# Designing a minibinder for KhpA

The target is the RNA-binding protein KhpA from the Patescibacteria group.

Target sequence: MATKSDDQVFLENLIKGLVEHPDDVKVDRKVDEMGVLLTLRVHADDMGQIIGKGGNTARAIRSLLRIVGLRGNARVNLKIEEPEGGRRAPAAATEAAKPNVDEALGDL

Starting binder: SNEKEEKKARIKKLINRALSRLQDELIEGEGRNVQYVKDQVQEFRDDFFDLLDDTDNLDFVARIFANFLAFFLGEEEEEEEEEG

Here is the predicted structure of the unmutated complex.
């Protein structure tokens, strides 16, 4: 019977309680001689909340995990996996007609 | 208004008190580097206070810390009071 580690359980519960799509939260745990690496995946719509302005939320969570690891005598590191590689192409940027109705609401 | 700043100040005070106790407990643990423990606690304090100062959502930030406290100290009560 494989028992989940305290660091992984803590991160899973924390993130699932913070995001809009808890069922898409996945944590992968890898252990080597340098310590524990937790790789977090969340729904793309939740990335902004987990990262925070200038990465401040992610930085705080990462520091928190290091403290959680201290109790288990492990160095715990967090990697937040980005959804596919980068910024999206503008959705209707190639269209000749301007979809002003949907985007222009903020302008009006 | 001063309400938001007063709330932040209260949260910071609670965080400092909790982190001071946590640091003492971690240092008492055998086999731990005292300076490393102090550095990690200080880094978290700095990171969390920056987050708290910059946030538009104090409840979200406070929830992160409350979850940590419940896990680390064994408290099971979160912020819910609706059930008796």
């Amino acid at each position: 019977m494989a028992t989940k580690s305290d660091d992984q359980v803590f991160l899973e519960n924390l993130i699932k309680g913070l995001v809009e799509h808890p069922d898409d939260v996945k944590v992968d745990r890898k252990v080597d001689e340098m310590g524990v690496l937790l790789t977090l995946r969340v729904h793309a719509d939740d990335m902004g909340q987990i990262i925070g302005k200038g990465g401040n939320t992610a930085r705080a969570i990462r520091s928190l995990l290091r403290i959680v690891g201290l109790r288990g005598n492990a160095r715990v590191n967090l990697k937040i996996e980005e959804p596919e590689g980068g910024r999206r192409a503008p959705a209707a940027a190639t269209e000749a007609a301007k979809p002003n109705v949907d985007e222009a609401l903020g302008d009006l | 208004s001063n309400e938001k700043e007063e709330k932040k100040a209260r949260i910071k005070k609670l965080i400092n008190r909790a982190l001071s106790r946590l640091q003492d407990e971690l240092i008492e643990g055998e086999g731990r580097n005292v300076q490393y423990v102090k550095d990690q606690v200080q880094e978290f304090r700095d990171d969390f206070f920056d987050l708290l100062d910059d946030t538009d959502n104090l409840d979200f930030v406070a929830r992160i810390f409350a979850n940590f406290l419940a896990f680390f100290l064994g408290e099971e009560e979160e912020e819910e009071e609706e059930e008796g």

All structures here are computer models, and every effect on binding is an estimate still untested by experiment.

## 1. R32D+Y36L+V37I

Problem: Binder Arg32 hydrogen-bonds to the backbone of target Leu70 and Arg71. Binder Tyr36 meets target Leu70 and Arg75, while Val37 grazes that leucine. Would ordering R32D+Y36L+V37I give me a better predicted binder?

Solution: No, an equivalent one, so the starting design remains the incumbent. Asp32 makes no stable contact, and Leu36 and Ile37 only brush target Leu70. The lost hydrogen bonds seem dispensable.

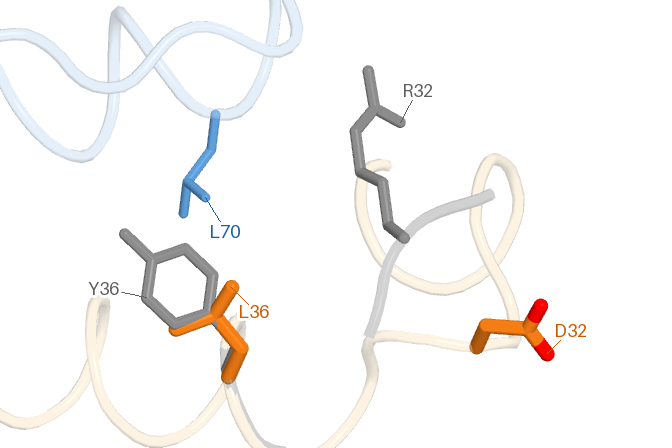
R32D and Y36L near target Leu70, with the old binder laid onto the new pose, old side chains gray, new ones orange and target residues blue. Each close-up shows one of several predicted models, with close polar atoms joined by dashes; a bond that most other predictions lack is treated as absent in the text.

## 2. L22N+F44E+D50L

Problem: Binder Phe44 rests against target Ser63, Leu64 and Ile67. Binder Leu22 and Asp50 skim target Ile67 and Arg59, respectively. Is the binder predicted to be worse after L22N+F44E+D50L?

Solution: Yes, far worse. Glu44 keeps only target Ile67, the other swaps stay peripheral, and the pose shifts, breaking binder Glu43's salt bridge to target Arg66. Placing a charge against a greasy patch is a likely cost.

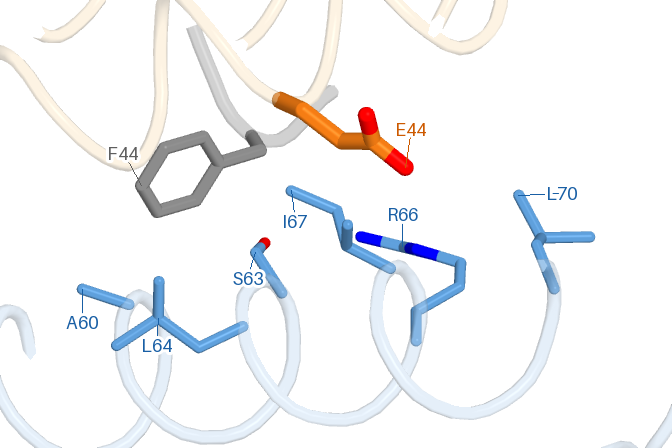
F44E beside target Ser63, Leu64 and Ile67.

## 3. R32W+F48R+F60Q

Problem: Binder Arg32 bonds to the target backbone, Phe48 grazes target Ala60, and Phe60 lies against target Leu18, Gln49 and Thr57. True or false: R32W+F48R+F60Q is predicted to bind less tightly than the incumbent.

Solution: True, much less tightly. No reliable pose emerges, so new contacts cannot be read. Trading two aromatic rings for polar groups plausibly weakens the hydrophobic face.

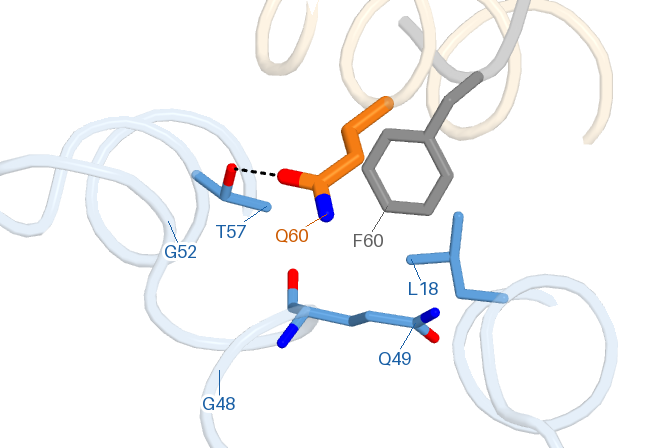
F60Q with target Leu18, Gln49 and Thr57.

## 4. F44A+R63K+N67I

Problem: Binder Phe44 covers target Ser63, Leu64 and Ile67. On the binder's third helix, Arg63 touches target Leu18 and Asn67 touches target Leu14. Does F44A+R63K+N67I improve predicted binding?

Solution: It appears so, and this mutant becomes the incumbent. Ala44 touches only target Ser63, but binder Phe48 and Phe65 now reach target Leu64, perhaps because the bulky ring is gone. Lys63 adds a hydrogen bond to target Gly17's backbone, and Ile67 gives target Leu14 a nonpolar partner. No single swap can claim the gain.

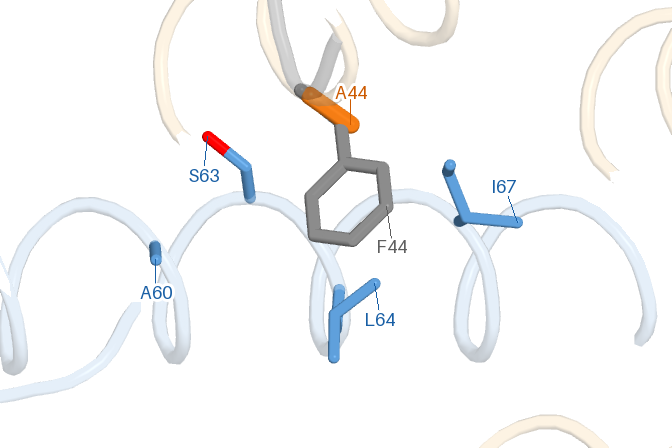
F44A facing target Ala60, Ser63, Leu64 and Ile67.

## 5. Q40L+F72M

Problem: Binder Gln40 leans on target Leu70, and binder Phe72 on target Ile67, Val68 and Arg71. Judge Q40L+F72M: does predicted binding drop?

Solution: No, it climbs, making this the new incumbent. Leu40 contacts target Arg66 as well as Leu70. Met72 retains target Val68 and Arg71, including a backbone hydrogen bond to the latter. Leucine probably suits this nonpolar spot better than an amide, though flexible methionine may also contribute.

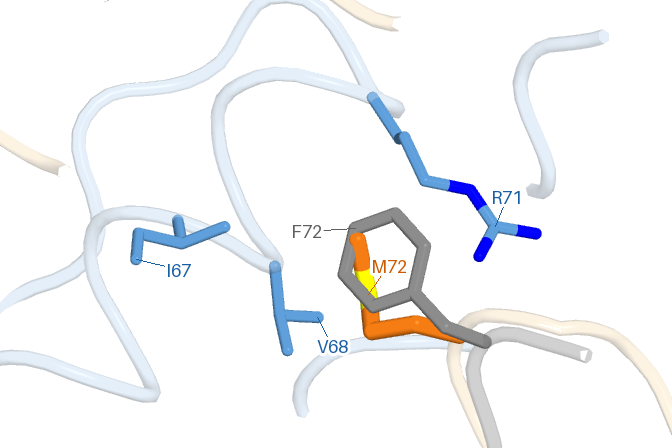
F72M beside target Ile67, Val68 and Arg71.

## 6. K63R+L73F

Problem: Binder Lys63 bonds to target Gly17's backbone and touches target Leu18; binder Leu73 has no lasting target contact. Would ordering K63R+L73F give me a better predicted binder?

Solution: No, an equivalent one, and the incumbent stays. Arg63 reproduces both contacts, and Phe73 adds none. Either long, basic side chain apparently serves at 63.

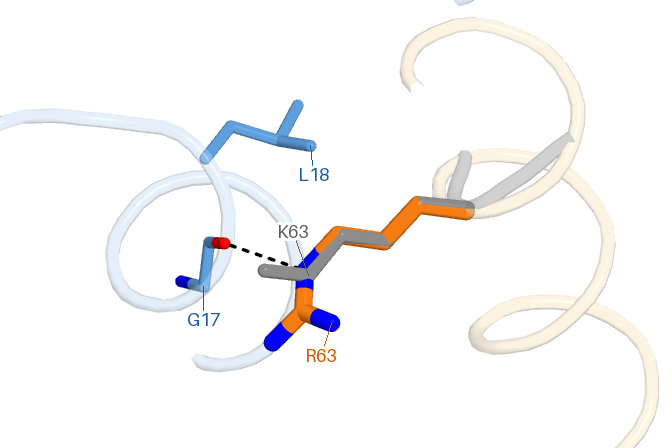
K63R near target Gly17 and Leu18.

## 7. A18G+R32G+V41I

Problem: Binder Ala18 is off the interface, Arg32 bonds to target Leu70's backbone, and Val41 grazes target Ile67. Is predicted binding worse after A18G+R32G+V41I?

Solution: No, it is about the same. Neither glycine engages the target, and Ile41 still only grazes it. Again, the hydrogen bond from the binder's loop looks optional.

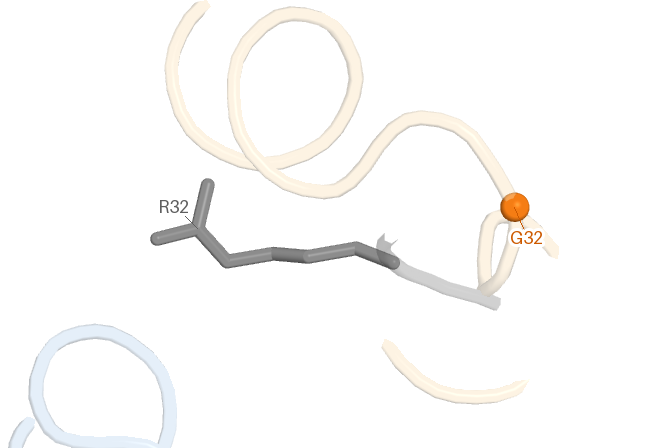
R32G, with the old binder laid onto the new pose and no target residue close enough to draw.

## 8. L40M+A44F

Problem: Binder Leu40 sits against target Arg66 and Leu70, while Ala44 lightly touches target Ser63, Leu64 and Ile67. True or false: L40M+A44F is predicted to bind less tightly than the incumbent.

Solution: True, by a wide margin. Met40 keeps leucine's partners and Phe44 presses on all three of alanine's, but binder Val37, Asp47 and Phe48 lose contacts. The ring may prop the helices apart, although Met40 could share the blame.

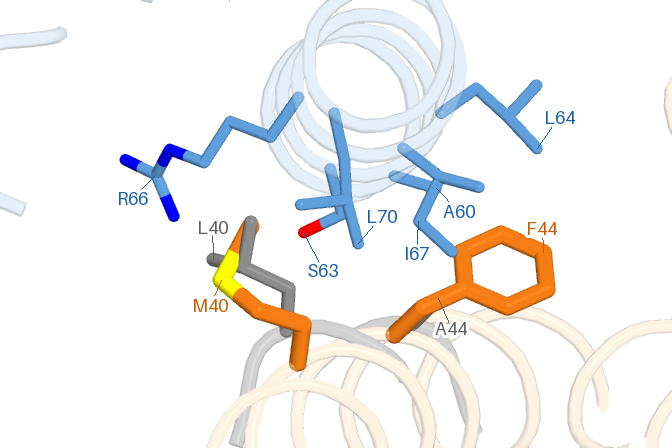
L40M and A44F against target Ser63, Leu64, Arg66, Ile67 and Leu70.

## 9. N33K+V41I

Problem: Binder Asn33, in a loop, makes no steady target contact, and Val41 just reaches target Ile67. Does N33K+V41I improve predicted binding?

Solution: It appears not; little changes. Lys33 stays unengaged and Ile41 settles against target Ile67, while binder Arg32 loses its hydrogen bond. These differences may cancel or simply be minor.

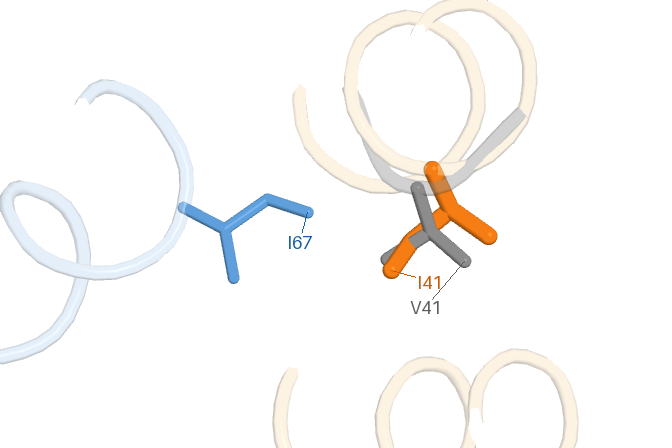
V41I next to target Ile67.

## 10. L40W+A44M+F60I

Problem: Binder Leu40 contacts target Arg66 and Leu70, Ala44 skims the same target helix, and Phe60 covers target Leu18, Gln49 and Thr57. Judge L40W+A44M+F60I: does predicted binding drop?

Solution: Yes, steeply. Trp40 keeps its partners and Met44 meets target Ser63, Leu64 and Ile67, but Ile60 hardly reaches target Leu18 and Gln49. Crowding at 40 and 44 and a gap at 60 are both plausible causes.

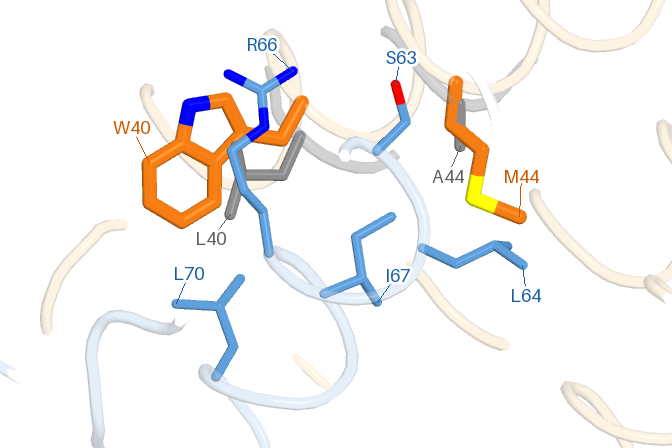
L40W and A44M along target Ser63, Leu64, Arg66, Ile67 and Leu70.

## 11. I64R+F68V+F71T

Problem: Binder Ile64 touches target Leu14 and Leu18. Binder Phe68 nestles among target Phe10, Leu64, Ile67 and Val68, and Phe71 meets target Asp6, Val9, Phe10 and Val68. Would ordering I64R+F68V+F71T give me a better predicted binder?

Solution: No, a far worse one. Arg64 puts a charge beside the target leucines, Val68 reaches only target Phe10 and Leu14, and Thr71 nearly leaves the interface. The smaller side chains probably cannot bridge the two target helices as the rings do.

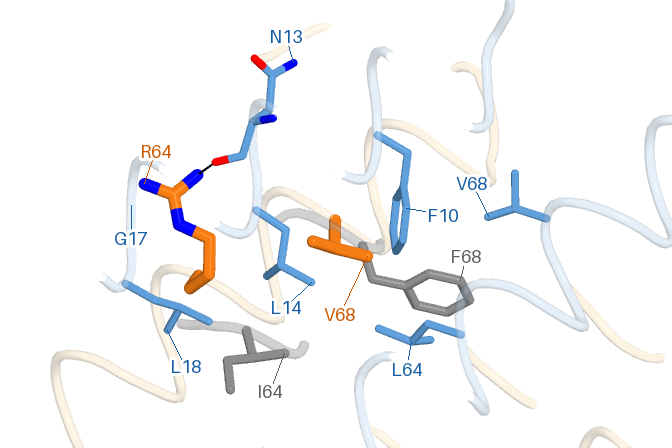
F68V and I64R among target Phe10, Leu14, Leu18, Leu64 and Val68.

## 12. L26D+F68R+L73R

Problem: Binder Leu26 rests on target Leu70 and Arg71, Phe68 fills the hydrophobic patch beside target Phe10, and Leu73 makes no stable contact. Is predicted binding worse after L26D+F68R+L73R?

Solution: Yes, much worse. Asp26 keeps only target Leu70, Arg68 keeps only target Phe10, and Arg73 stays unengaged. Binder Phe71 and Met72 also lose target Val68. A new salt bridge from binder Glu25 to target Arg71 seemingly cannot repay the lost nonpolar packing.

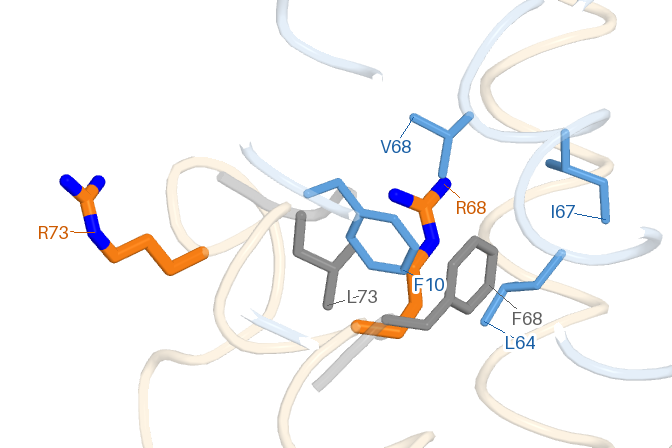
F68R and L73R with target Phe10, Leu64, Ile67 and Val68.

## 13. E30Y+D50N

Problem: Neither Glu30, in the binder's loop, nor Asp50, on its second helix, steadily touches the target. True or false: E30Y+D50N is predicted to bind less tightly than the incumbent.

Solution: False; binding is roughly equal. Tyr30 lies against target Arg71, Asn50 stays free, and binder Arg32's hydrogen bond disappears. An added contact at the rim seems to be worth little.

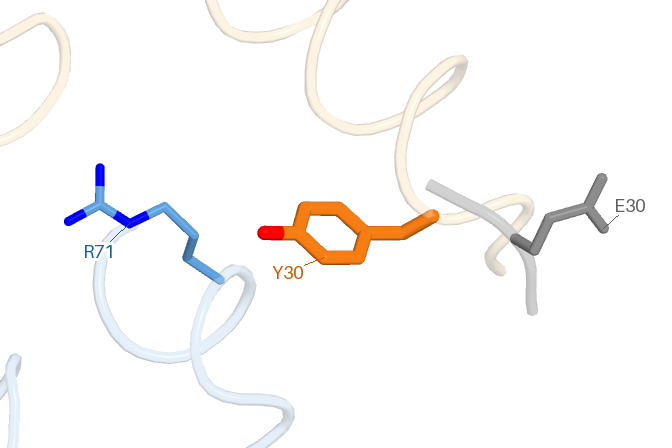
E30Y beside target Arg71.

## 14. D54V+N57D

Problem: Binder Asp54 brushes target Lys53 and Asn56, while binder Asn57 has no steady partner. Does D54V+N57D improve predicted binding?

Solution: It appears not; the result is about even. Val54 grazes only target Asn56, and Asp57 finds no partner. Both probably lie too far out to matter.

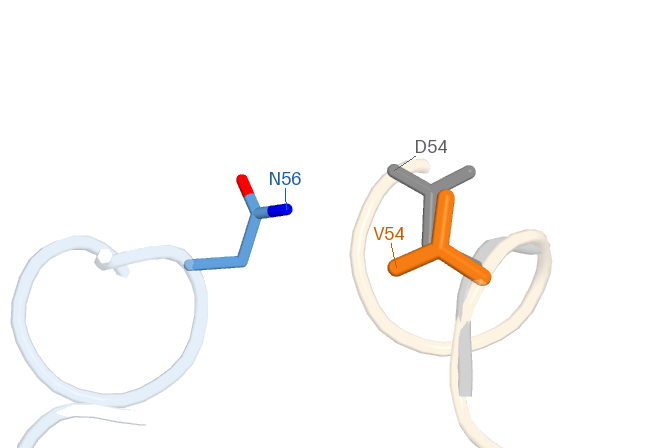
D54V near target Asn56, with the old binder laid onto the new pose.

## 15. E43L+F60V+K63Y

Problem: Binder Glu43 forms a salt bridge with target Arg66, Phe60 covers target Leu18, Gln49 and Thr57, and Lys63 meets target Gly17 and Leu18. Judge E43L+F60V+K63Y: does predicted binding drop?

Solution: Yes, sharply. Tyr63 hydrogen-bonds to the backbone of target Asn13 and Leu14, but Leu43 cannot pair with arginine and Val60 scarcely touches the target. The missing salt bridge and ring likely outweigh the new bonds.

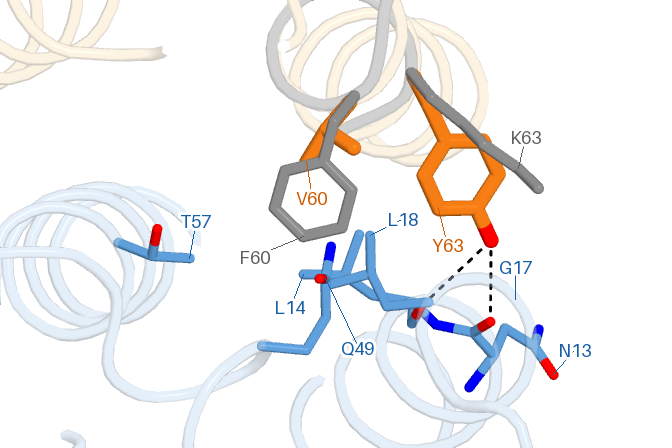
K63Y and F60V with target Asn13, Leu14, Leu18, Gln49 and Thr57.

## 16. V41I+D50N

Problem: Binder Val41 skims target Ile67, and binder Asp50 has no lasting contact. Would ordering V41I+D50N give me a better predicted binder?

Solution: No, an equivalent one. Ile41 fits against target Ile67 and Asn50 remains free. As before, the extra methyl group at 41 seems to bring little.

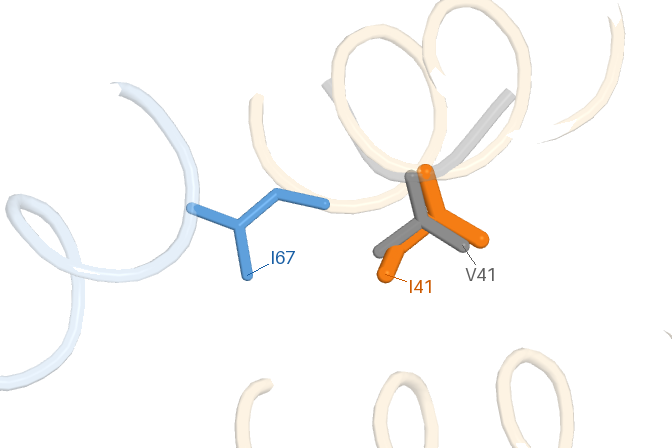
V41I against target Ile67.

## What KhpA wants from a binder

The best design is mutant 5, carrying F44A+R63K+N67I+Q40L+F72M. It is predicted to bind far better than the start, with a confidently modelled interface.

Final binder: SNEKEEKKARIKKLINRALSRLQDELIEGEGRNVQYVKDLVQEARDDFFDLLDDTDNLDFVAKIFAIFLAFMLGEEEEEEEEEG

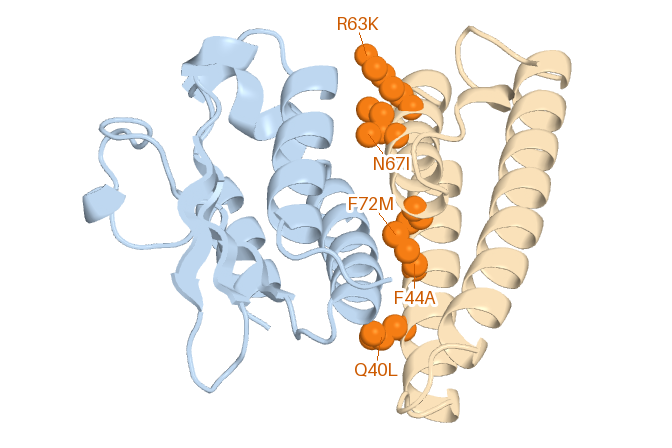
The final complex, with the target pale blue, the binder pale orange and side chains that differ from the start as orange spheres.

The predictions favor a broad hydrophobic face, though swaps made in groups leave individual roles inferred. On the binder's third helix, they favor phenylalanines at 60, 68 and 71, aliphatic side chains at 64 and 67, and methionine at 72, together covering target Phe10, Leu14, Leu18, Leu64 and Val68. Lysine or arginine at 63 reaches target Gly17's backbone.

On the second helix, they favor leucine at 40 against target Leu70 and a small alanine at 44, which seems to let binder Phe48 reach target Leu64. Binder Glu43 pairs with target Arg66 alongside.

The models disfavor bulk at 44, smaller replacements for the key phenylalanines, and charges within the hydrophobic face. Swaps tried at peripheral binder positions such as 30, 33, 41 and 54 leave predicted binding about the same.